# Nanobody swaps against a bacterial HEAT repeat protein

The target is a bacterial HEAT repeat domain-containing protein.

Target sequence: MMLNPTPPEKLCDSRGHPYFLWDVEMTLPEFQAQLIDLDPHVRAHAIGKLLRQDRPDDALTLVSVAQVRHDWARVLPHLGNRRECWAWLIPELERRAG

Starting nanobody, numbered sequentially along the chain: QVQLQESGGGLVQPGGSLRLSCTASESISNFNVVGWYRQISGKERELVARIFPLYGSSDYSDSVKGRFTITRDNTKNTVYLQMNSLKRGDTAVYYCNAVYASDDDIQAIWGQGTQVTVSS

Computed backbone of the complex, before any changes:
């Protein structure tokens, strides 16, 4: 599957804040650090926010399918109404990769 | 086991340049983040620069923006830190760091450190 992500110059505002993080004052690098935080609860919350709030094509440029699968149990409670979408999409992406 | 090998440190005059290398035992694309931290004598280790390989972006501390550049060469499994316009305040031990998934956990690894001394 080929991604169609938002161009880098449109992903963030002039202060470096990504469009999908409307609810926090956070730059993209600060958020990326949370996506790989050694504390699994911080990491799962960040991944959950990403998958809940971002377009799938953009989200998959910031977190890999493998990482989502690794943290799936901890990410699930954060997905809100996007849970069914990602529950379908992740296995589909794995099948097409393999 | 993943390993990081640093090189390129040394003694340089103010205004000079150095290039640090961090060679990994596997592809840079396998890491969630690779970068450089430094420890100035008597202070806590601090971020200098890092690459997020999946997205392909770089991040710099304010103290080094415009002077330092982090790059990678995937064919050599190596991340470079080009340090220009060096100041006495850049004197520190520089450490390569990587974060990656291993088994059921996310792990951080560190290189041994390389000394950079800026002195006239």
């Amino acid at each position: 599957m080929m991604l169609n992500p938002t161009p880098p110059e449109k992903l963030c505002d002039s202060r470096g804040h990504p469009y999908f993080l409307w609810d926090v004052e956070m730059t993209l690098p600060e958020f990326q650090a949370q996506l790989i935080d050694l504390d699994p609860h911080v990491r799962a919350h960040a991944i959950g926010k990403l998958l809940r709030q971002d377009r799938p094509d953009d989200a998959l440029t910031l977190v890999s399918v493998a990482q989502v699968r690794h943290d799936w149990a901890r990410v699930l409670p954060h997905l809100g109404n996007r849970r069914e979408c990602w529950a379908w999409l992740i296995p589909e992406l794995e099948r097409r990769a393999g | 086991q993943v390993q990081l090998q640093e090189s390129g440190g040394g003694l340089v005059q103010p205004g000079g340049s150095l290039r640090l290398s961090c060679t990994a035992s596997e592809s840079i694309s396998n890491f969630n983040v690779v970068g450089w931290y430094r420890q100035i004598s008597g202070k806590e280790r601090e971020l200098v620069a890092r690459i997020f390989p999946l997205y392909g972006s770089s991040d710099y501390s304010d103290s080094v923006k415009g002077r330092f550049t982090i790059t990678r060469d995937n064919t050599k499994n190596t991340v470079y830190l080009q340090m220009n316009s060096l100041k006495r305040g850049d004197t520190a031990v520089y450490y390569c760091n990587a974060v990656y998934a291993s088994d059921d956990d996310i792990q951080a690894i560190w290189g041994q450190g390389t000394q950079v001394t800026v002195s006239s």

All structures and effects described here come from computation, and none has been measured experimentally.

## Mutant 1

With Phe52→Leu and Tyr55→Gln in CDR2, the nanobody is expected to be a much weaker binder than the starting design, which remains the current lead. Leu52 keeps the phenylalanine's contacts with the target's Pro29 and Gln32 and adds Leu28. Gln55 hydrogen-bonds to the backbone of target Thr61 but loses the tyrosine's packing against Leu11. The pose also shifts, and neither swap can be blamed alone.

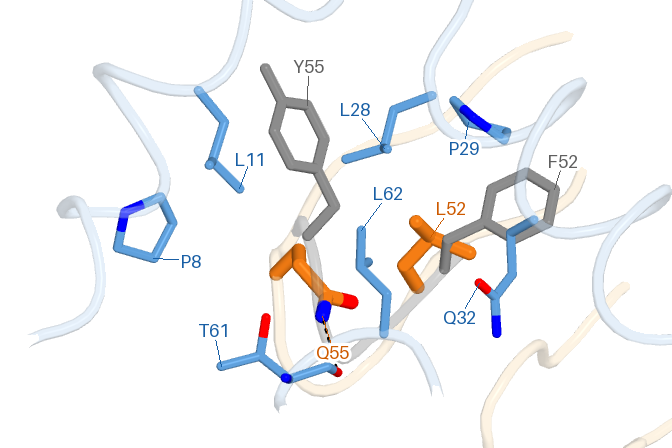
Phe52→Leu and Tyr55→Gln near target Leu11, Leu28, Pro29, Gln32 and Thr61, with old side chains gray, new ones orange and target residues blue. Here and below, any dashes link polar atoms that lie close in one sampled model; the discussion ignores those that don't recur across predictions.

## Mutant 2

Ser57→Thr in CDR2 improves predicted binding, and this mutant becomes the current lead. Threonine preserves the serine's hydrogen bond to the target's Gln32 and also rests against Pro29. Its extra methyl group probably supplies nonpolar contact without sacrificing the hydroxyl.

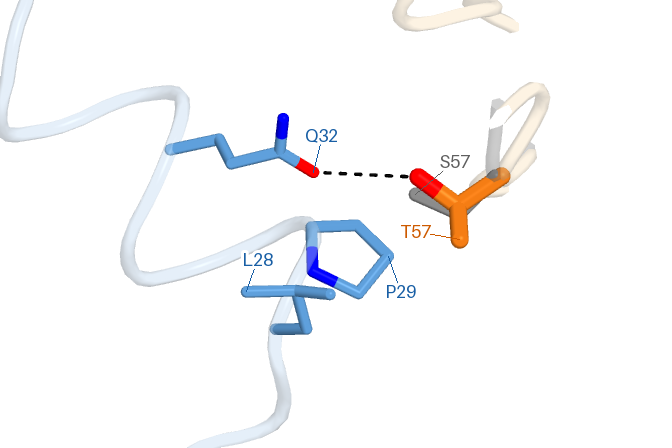
Ser57→Thr beside target Leu28, Pro29 and Gln32.

## Mutant 3

Combining Thr57→Arg in CDR2 with Val99→Pro in CDR3 greatly reduces predicted binding. No reliable docked arrangement emerges. Arginine may be too long for threonine's place by the target's Pro29 and Gln32, while proline could distort the backbone where valine meets target Ile36.

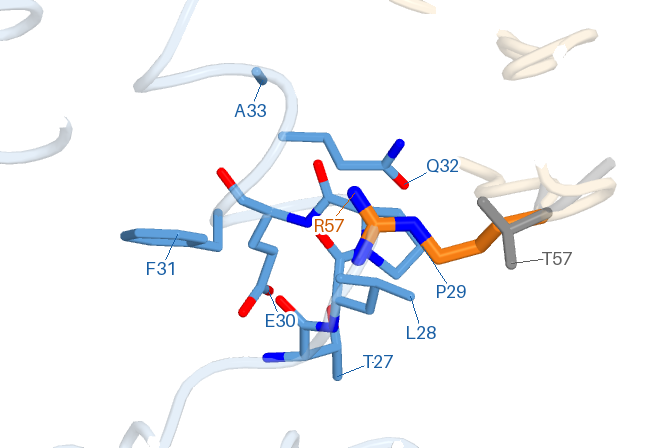
Thr57→Arg, overlaid on the earlier pose, near target Leu28, Pro29 and Gln32.

## Mutant 4

The single swap Tyr55→Asn makes the modelled interaction weaker. In the current lead, the tyrosine lies against a nonpolar patch formed by the target's Pro8, Leu11, Leu28 and Leu62. Asparagine gives this up, touching Thr61 and hydrogen-bonding to Gln32 instead. The new bond apparently cannot repay the loss of a broad hydrophobic contact.

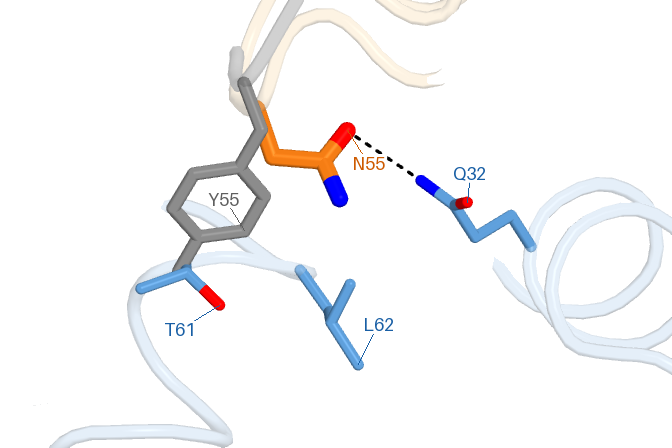
Tyr55→Asn with target Gln32, Thr61 and Leu62.

## Mutant 5

Tyr55→Gln, together with Asp104→Gln and Ala108→Trp in CDR3, gives a mutant expected to be a far weaker binder. Its position on the target is uncertain. The swaps remove the aromatic ring from the leucine patch, alter a residue whose backbone bonds to target His70, and add bulk where alanine meets target Leu38. Any of these could contribute.

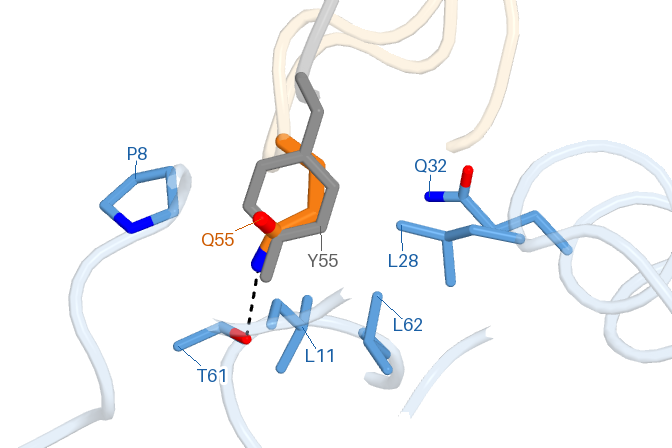
Tyr55→Gln near target Pro8, Leu11, Leu28 and Leu62.

## Mutant 6

After Arg50→Trp in CDR2 and Asp103→Leu in CDR3, predicted binding is sharply reduced. The complex has no dependable pose. Arg50 only grazes the target's Pro29 and Ala33, and Asp103 only brushes Ala66 and His70, so these contacts do not explain such a large loss.

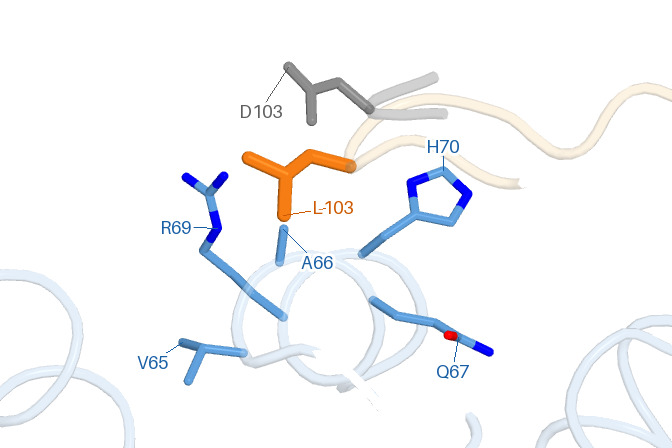
Asp103→Leu, overlaid on the earlier pose, near target Ala66, Gln67 and His70.

## Mutant 7

Pairing Leu54→Gly with Thr57→Ile in CDR2 makes the modelled interaction much weaker. The nanobody cannot be placed with confidence. Glycine lacks the side chain that lies against the target's Thr61 and Leu62, and isoleucine has no hydroxyl to offer Gln32. Both losses plausibly matter.

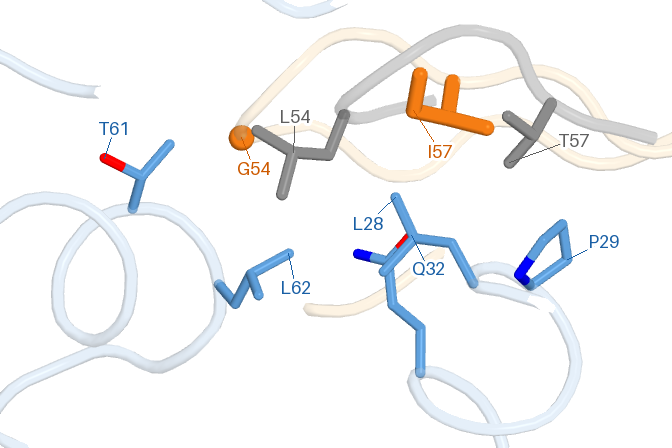
Leu54→Gly and Thr57→Ile near target Pro29, Gln32, Thr61 and Leu62.

## Mutant 8

With Arg50→Ile and the CDR3 swap Ile106→Val, predicted binding falls steeply. No trustworthy pose is found. Ile106 nestles against the target's Ile36, Leu38 and Arg43, which the shorter valine may reach less well. Alternatively, Arg50 may matter more than its faint contacts suggest, since mutant 6 also replaces it.

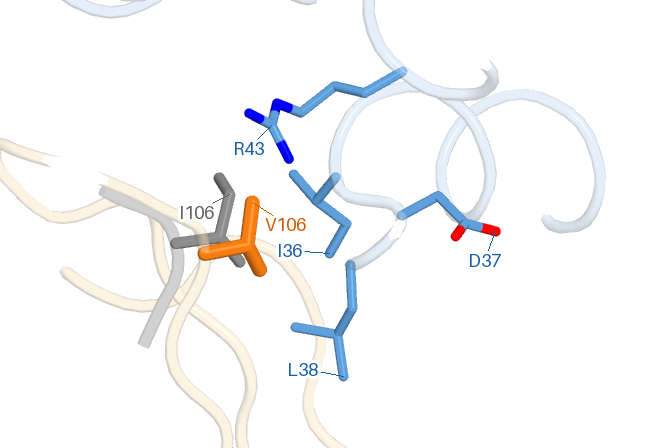
Ile106→Val near target Ile36, Leu38 and Arg43.

## Mutant 9

Tyr100→Leu and Asp104→Thr, both in CDR3, yield what is expected to be a weaker binder, so mutant 2 is still the current lead. Position 100 makes no consistent target contact with either side chain. Thr104 loses the backbone hydrogen bond to target His70, and the nanobody's Ala108 leaves target Leu38. These changes could reflect an altered loop shape.

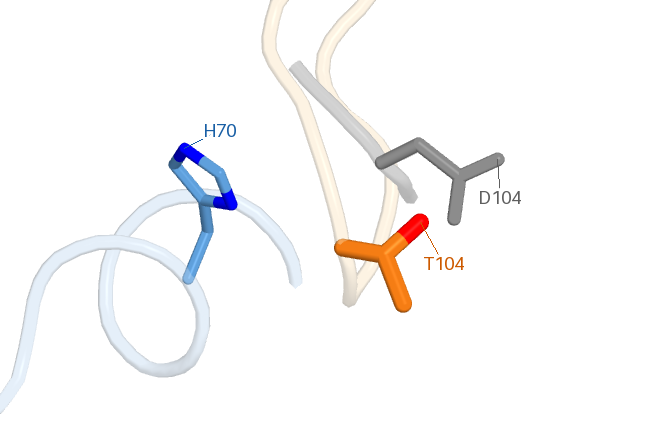
Asp104→Thr beside target His70.

## Mutant 10

With Asn32→Lys in CDR1 and Ala101→Leu in CDR3, the modelled interaction gets stronger, and both swaps pass into the current lead. Lys32 stays against the target's Ile36 and adds a hydrogen bond to Ser64. Whereas Ala101 scarcely reaches target Gln67, leucine lies against Ala66 and His70, probably covering helix surface that alanine leaves open. The gain cannot be assigned to either swap alone.

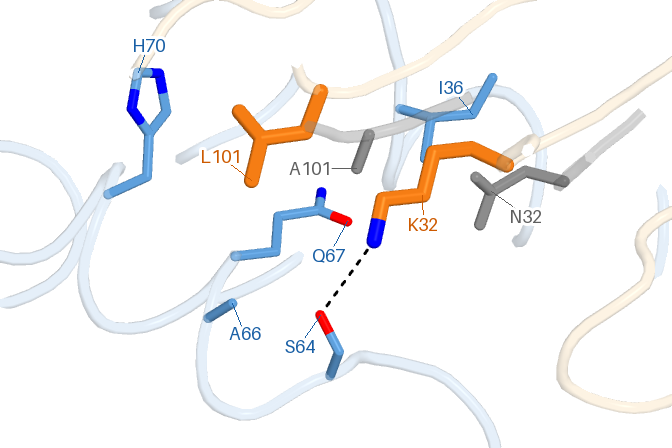
Asn32→Lys and Ala101→Leu with target Ile36, Ser64, Ala66, Gln67 and His70.

## Mutant 11

Tyr55→Thr with Val99→Ile greatly reduces predicted binding relative to mutant 10. Ile99 retains valine's contact with the target's Ile36. Thr55, however, trades packing against target Leu11, Leu28, Thr61 and Leu62 for a hydrogen bond to Gln32, and the nanobody's Asp104 loses its bond to target His70. The resemblance to mutant 4 makes the missing tyrosine the likelier cause.

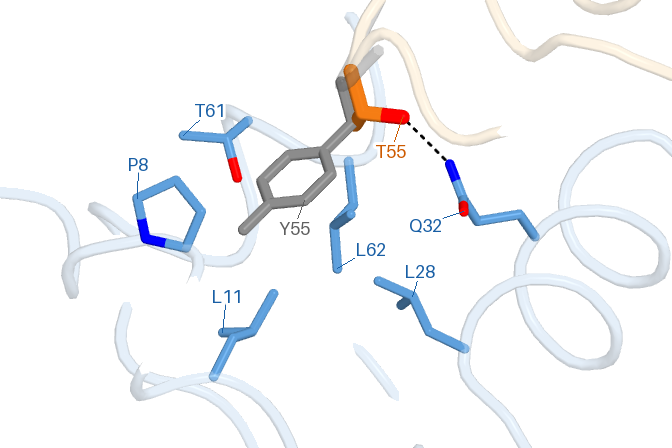
Tyr55→Thr near target Leu11, Leu28, Gln32, Thr61 and Leu62.

## Mutant 12

The mutant carrying Leu54→Tyr and Asp59→Tyr in CDR2 is expected to be a much weaker binder. Leu54 fits against the target's Thr61, Leu62 and Val63, but tyrosine keeps only Thr61. Tyr59 hardly meets target Pro29, against which the aspartate rests. The nanobody's Tyr55 also loses target Leu28 while gaining Pro8. The added rings seem to fit poorly despite their larger surfaces.

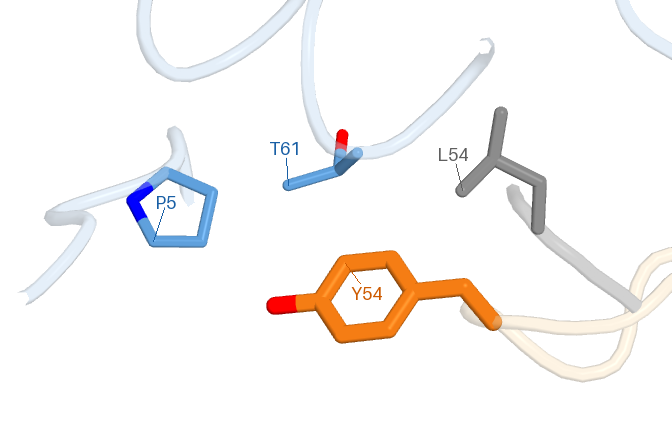
Leu54→Tyr with target Pro5 and Thr61.

## Mutant 13

Val33→Leu in CDR1, combined with Tyr55→Ser and Thr57→His, weakens the modelled interaction. Leu33 maintains contact with the target's Ile36. Ser55 and His57 both hydrogen-bond to target Gln32, but serine abandons the leucine patch, and histidine exchanges packing on Pro29 and Gln32 for Leu28. That Leu28 contact may partly offset the missing tyrosine, though the swaps are not separated here.

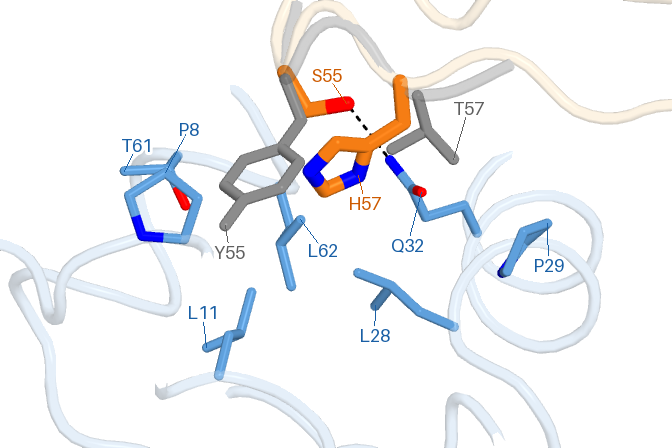
Tyr55→Ser and Thr57→His near target Leu11, Leu28, Pro29, Gln32 and Leu62.

## Mutant 14

With Lys32→Asn, Val33→Ser and Ile106→Leu, predicted binding is improved, and the mutant replaces mutant 10 as the current lead. Leu106 spans the target's Ile36, Leu38 and Arg43, whereas the isoleucine in mutant 10 packs only against Arg43. The restored Asn32 hydrogen-bonds to target Gln67 in place of lysine's bond to Ser64.

Ser33 retains little contact with target Ile36, and the bond from the nanobody's Asp104 backbone to target His70 disappears. Leucine's broader packing may outweigh these losses, but no swap is isolated.

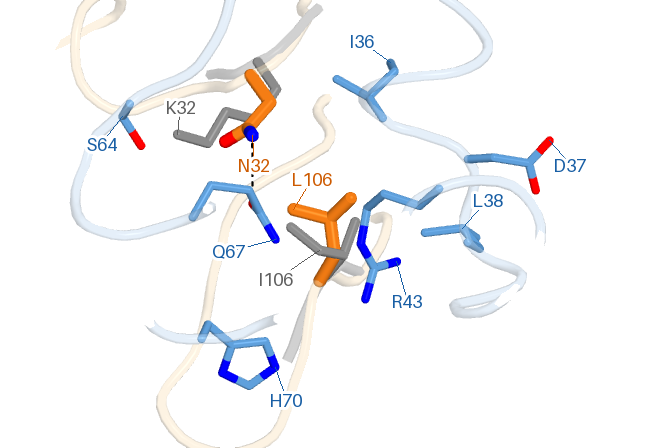
Lys32→Asn and Ile106→Leu with target Ile36, Leu38, Arg43, Ser64 and Gln67.

## Mutant 15

Asp59→Ile, Val99→Tyr and Leu106→Ile together make the modelled interaction far weaker. No convincing pose remains. The replaced residues contact the target's Pro29, Ile36, Leu38 and Arg43. Since earlier leads accommodate Ile106, suspicion falls more on crowding by Tyr99 or on the loss of Asp59.

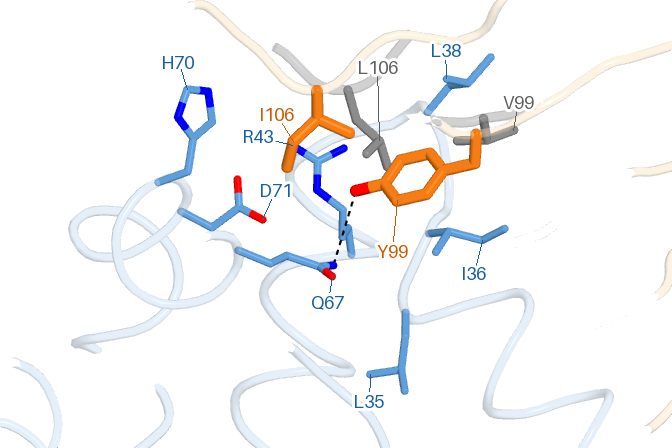
Val99→Tyr and Leu106→Ile near target Ile36, Leu38, Arg43 and His70.

## Mutant 16

Tyr55→Thr on its own greatly reduces predicted binding. Threonine hydrogen-bonds to the target's Gln32 and still touches Leu62, but loses Leu11, Leu28 and Thr61. The nanobody's Val99 also parts from target Ile36. This swap could thus account for the result of mutant 11, and it supports the inference that a small polar side chain cannot replace the ring's hydrophobic coverage.

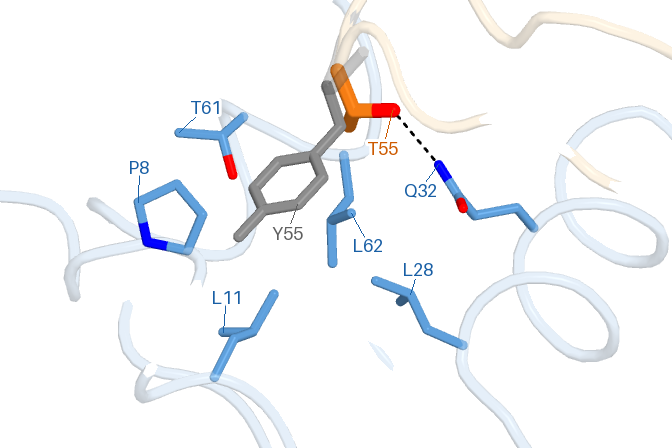
Tyr55→Thr near target Leu11, Leu28, Gln32, Thr61 and Leu62.

## The final design

Mutant 14 is the best design overall. It has a confidently modelled interface and is expected to be a much stronger binder than the starting nanobody, from which it differs by Val33→Ser, Ser57→Thr, Ala101→Leu and Ile106→Leu.

Final sequence: QVQLQESGGGLVQPGGSLRLSCTASESISNFNSVGWYRQISGKERELVARIFPLYGTSDYSDSVKGRFTITRDNTKNTVYLQMNSLKRGDTAVYYCNAVYLSDDDLQAIWGQGTQVTVSS

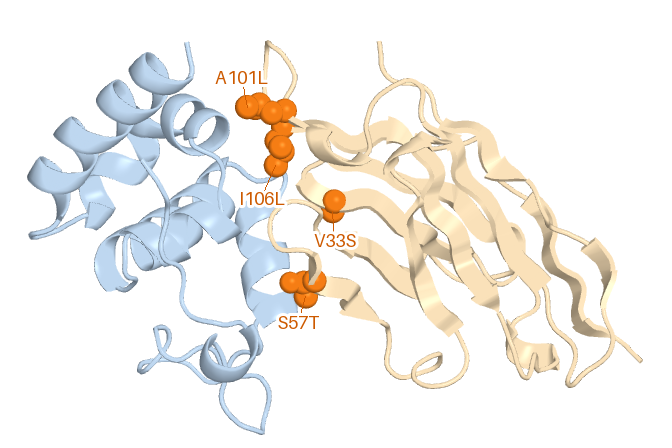
The final complex, with the target pale blue, the nanobody pale orange and side chains that differ from the start as orange spheres.

## What the predictions favor

In CDR2, the predictions favor keeping Tyr55 over the target's Leu11, Leu28, Thr61 and Leu62. Every mutant with a smaller polar residue there fares worse, even with a new hydrogen bond. Position 57 suits threonine, which combines a bond to target Gln32 with packing against Pro29. Around these, the nanobody's Phe52 covers target Pro29, Gln32, Ala33 and Ile36, while Leu54 fits against Thr61, Leu62 and Val63.

In CDR3, the favored side chains are aliphatic: Val99 against target Ile36, Leu101 against Ala66 and His70, and Leu106 against Ile36, Leu38 and Arg43. The evidence for each comes from combined swaps. Polar contacts complete the interface, with the nanobody's Asn32 bonding to target Gln67. Its Asp105, never varied, forms a salt bridge with target Arg43 and a hydrogen bond to His70, although it sits near the like-charged Asp71.

Above all, the predictions argue against trading hydrophobic coverage at position 55 for a hydrogen bond. More tentatively, they discourage replacing the nanobody's Arg50 or Asp59, putting glycine or tyrosine at 54, and putting proline or an aromatic ring at 99.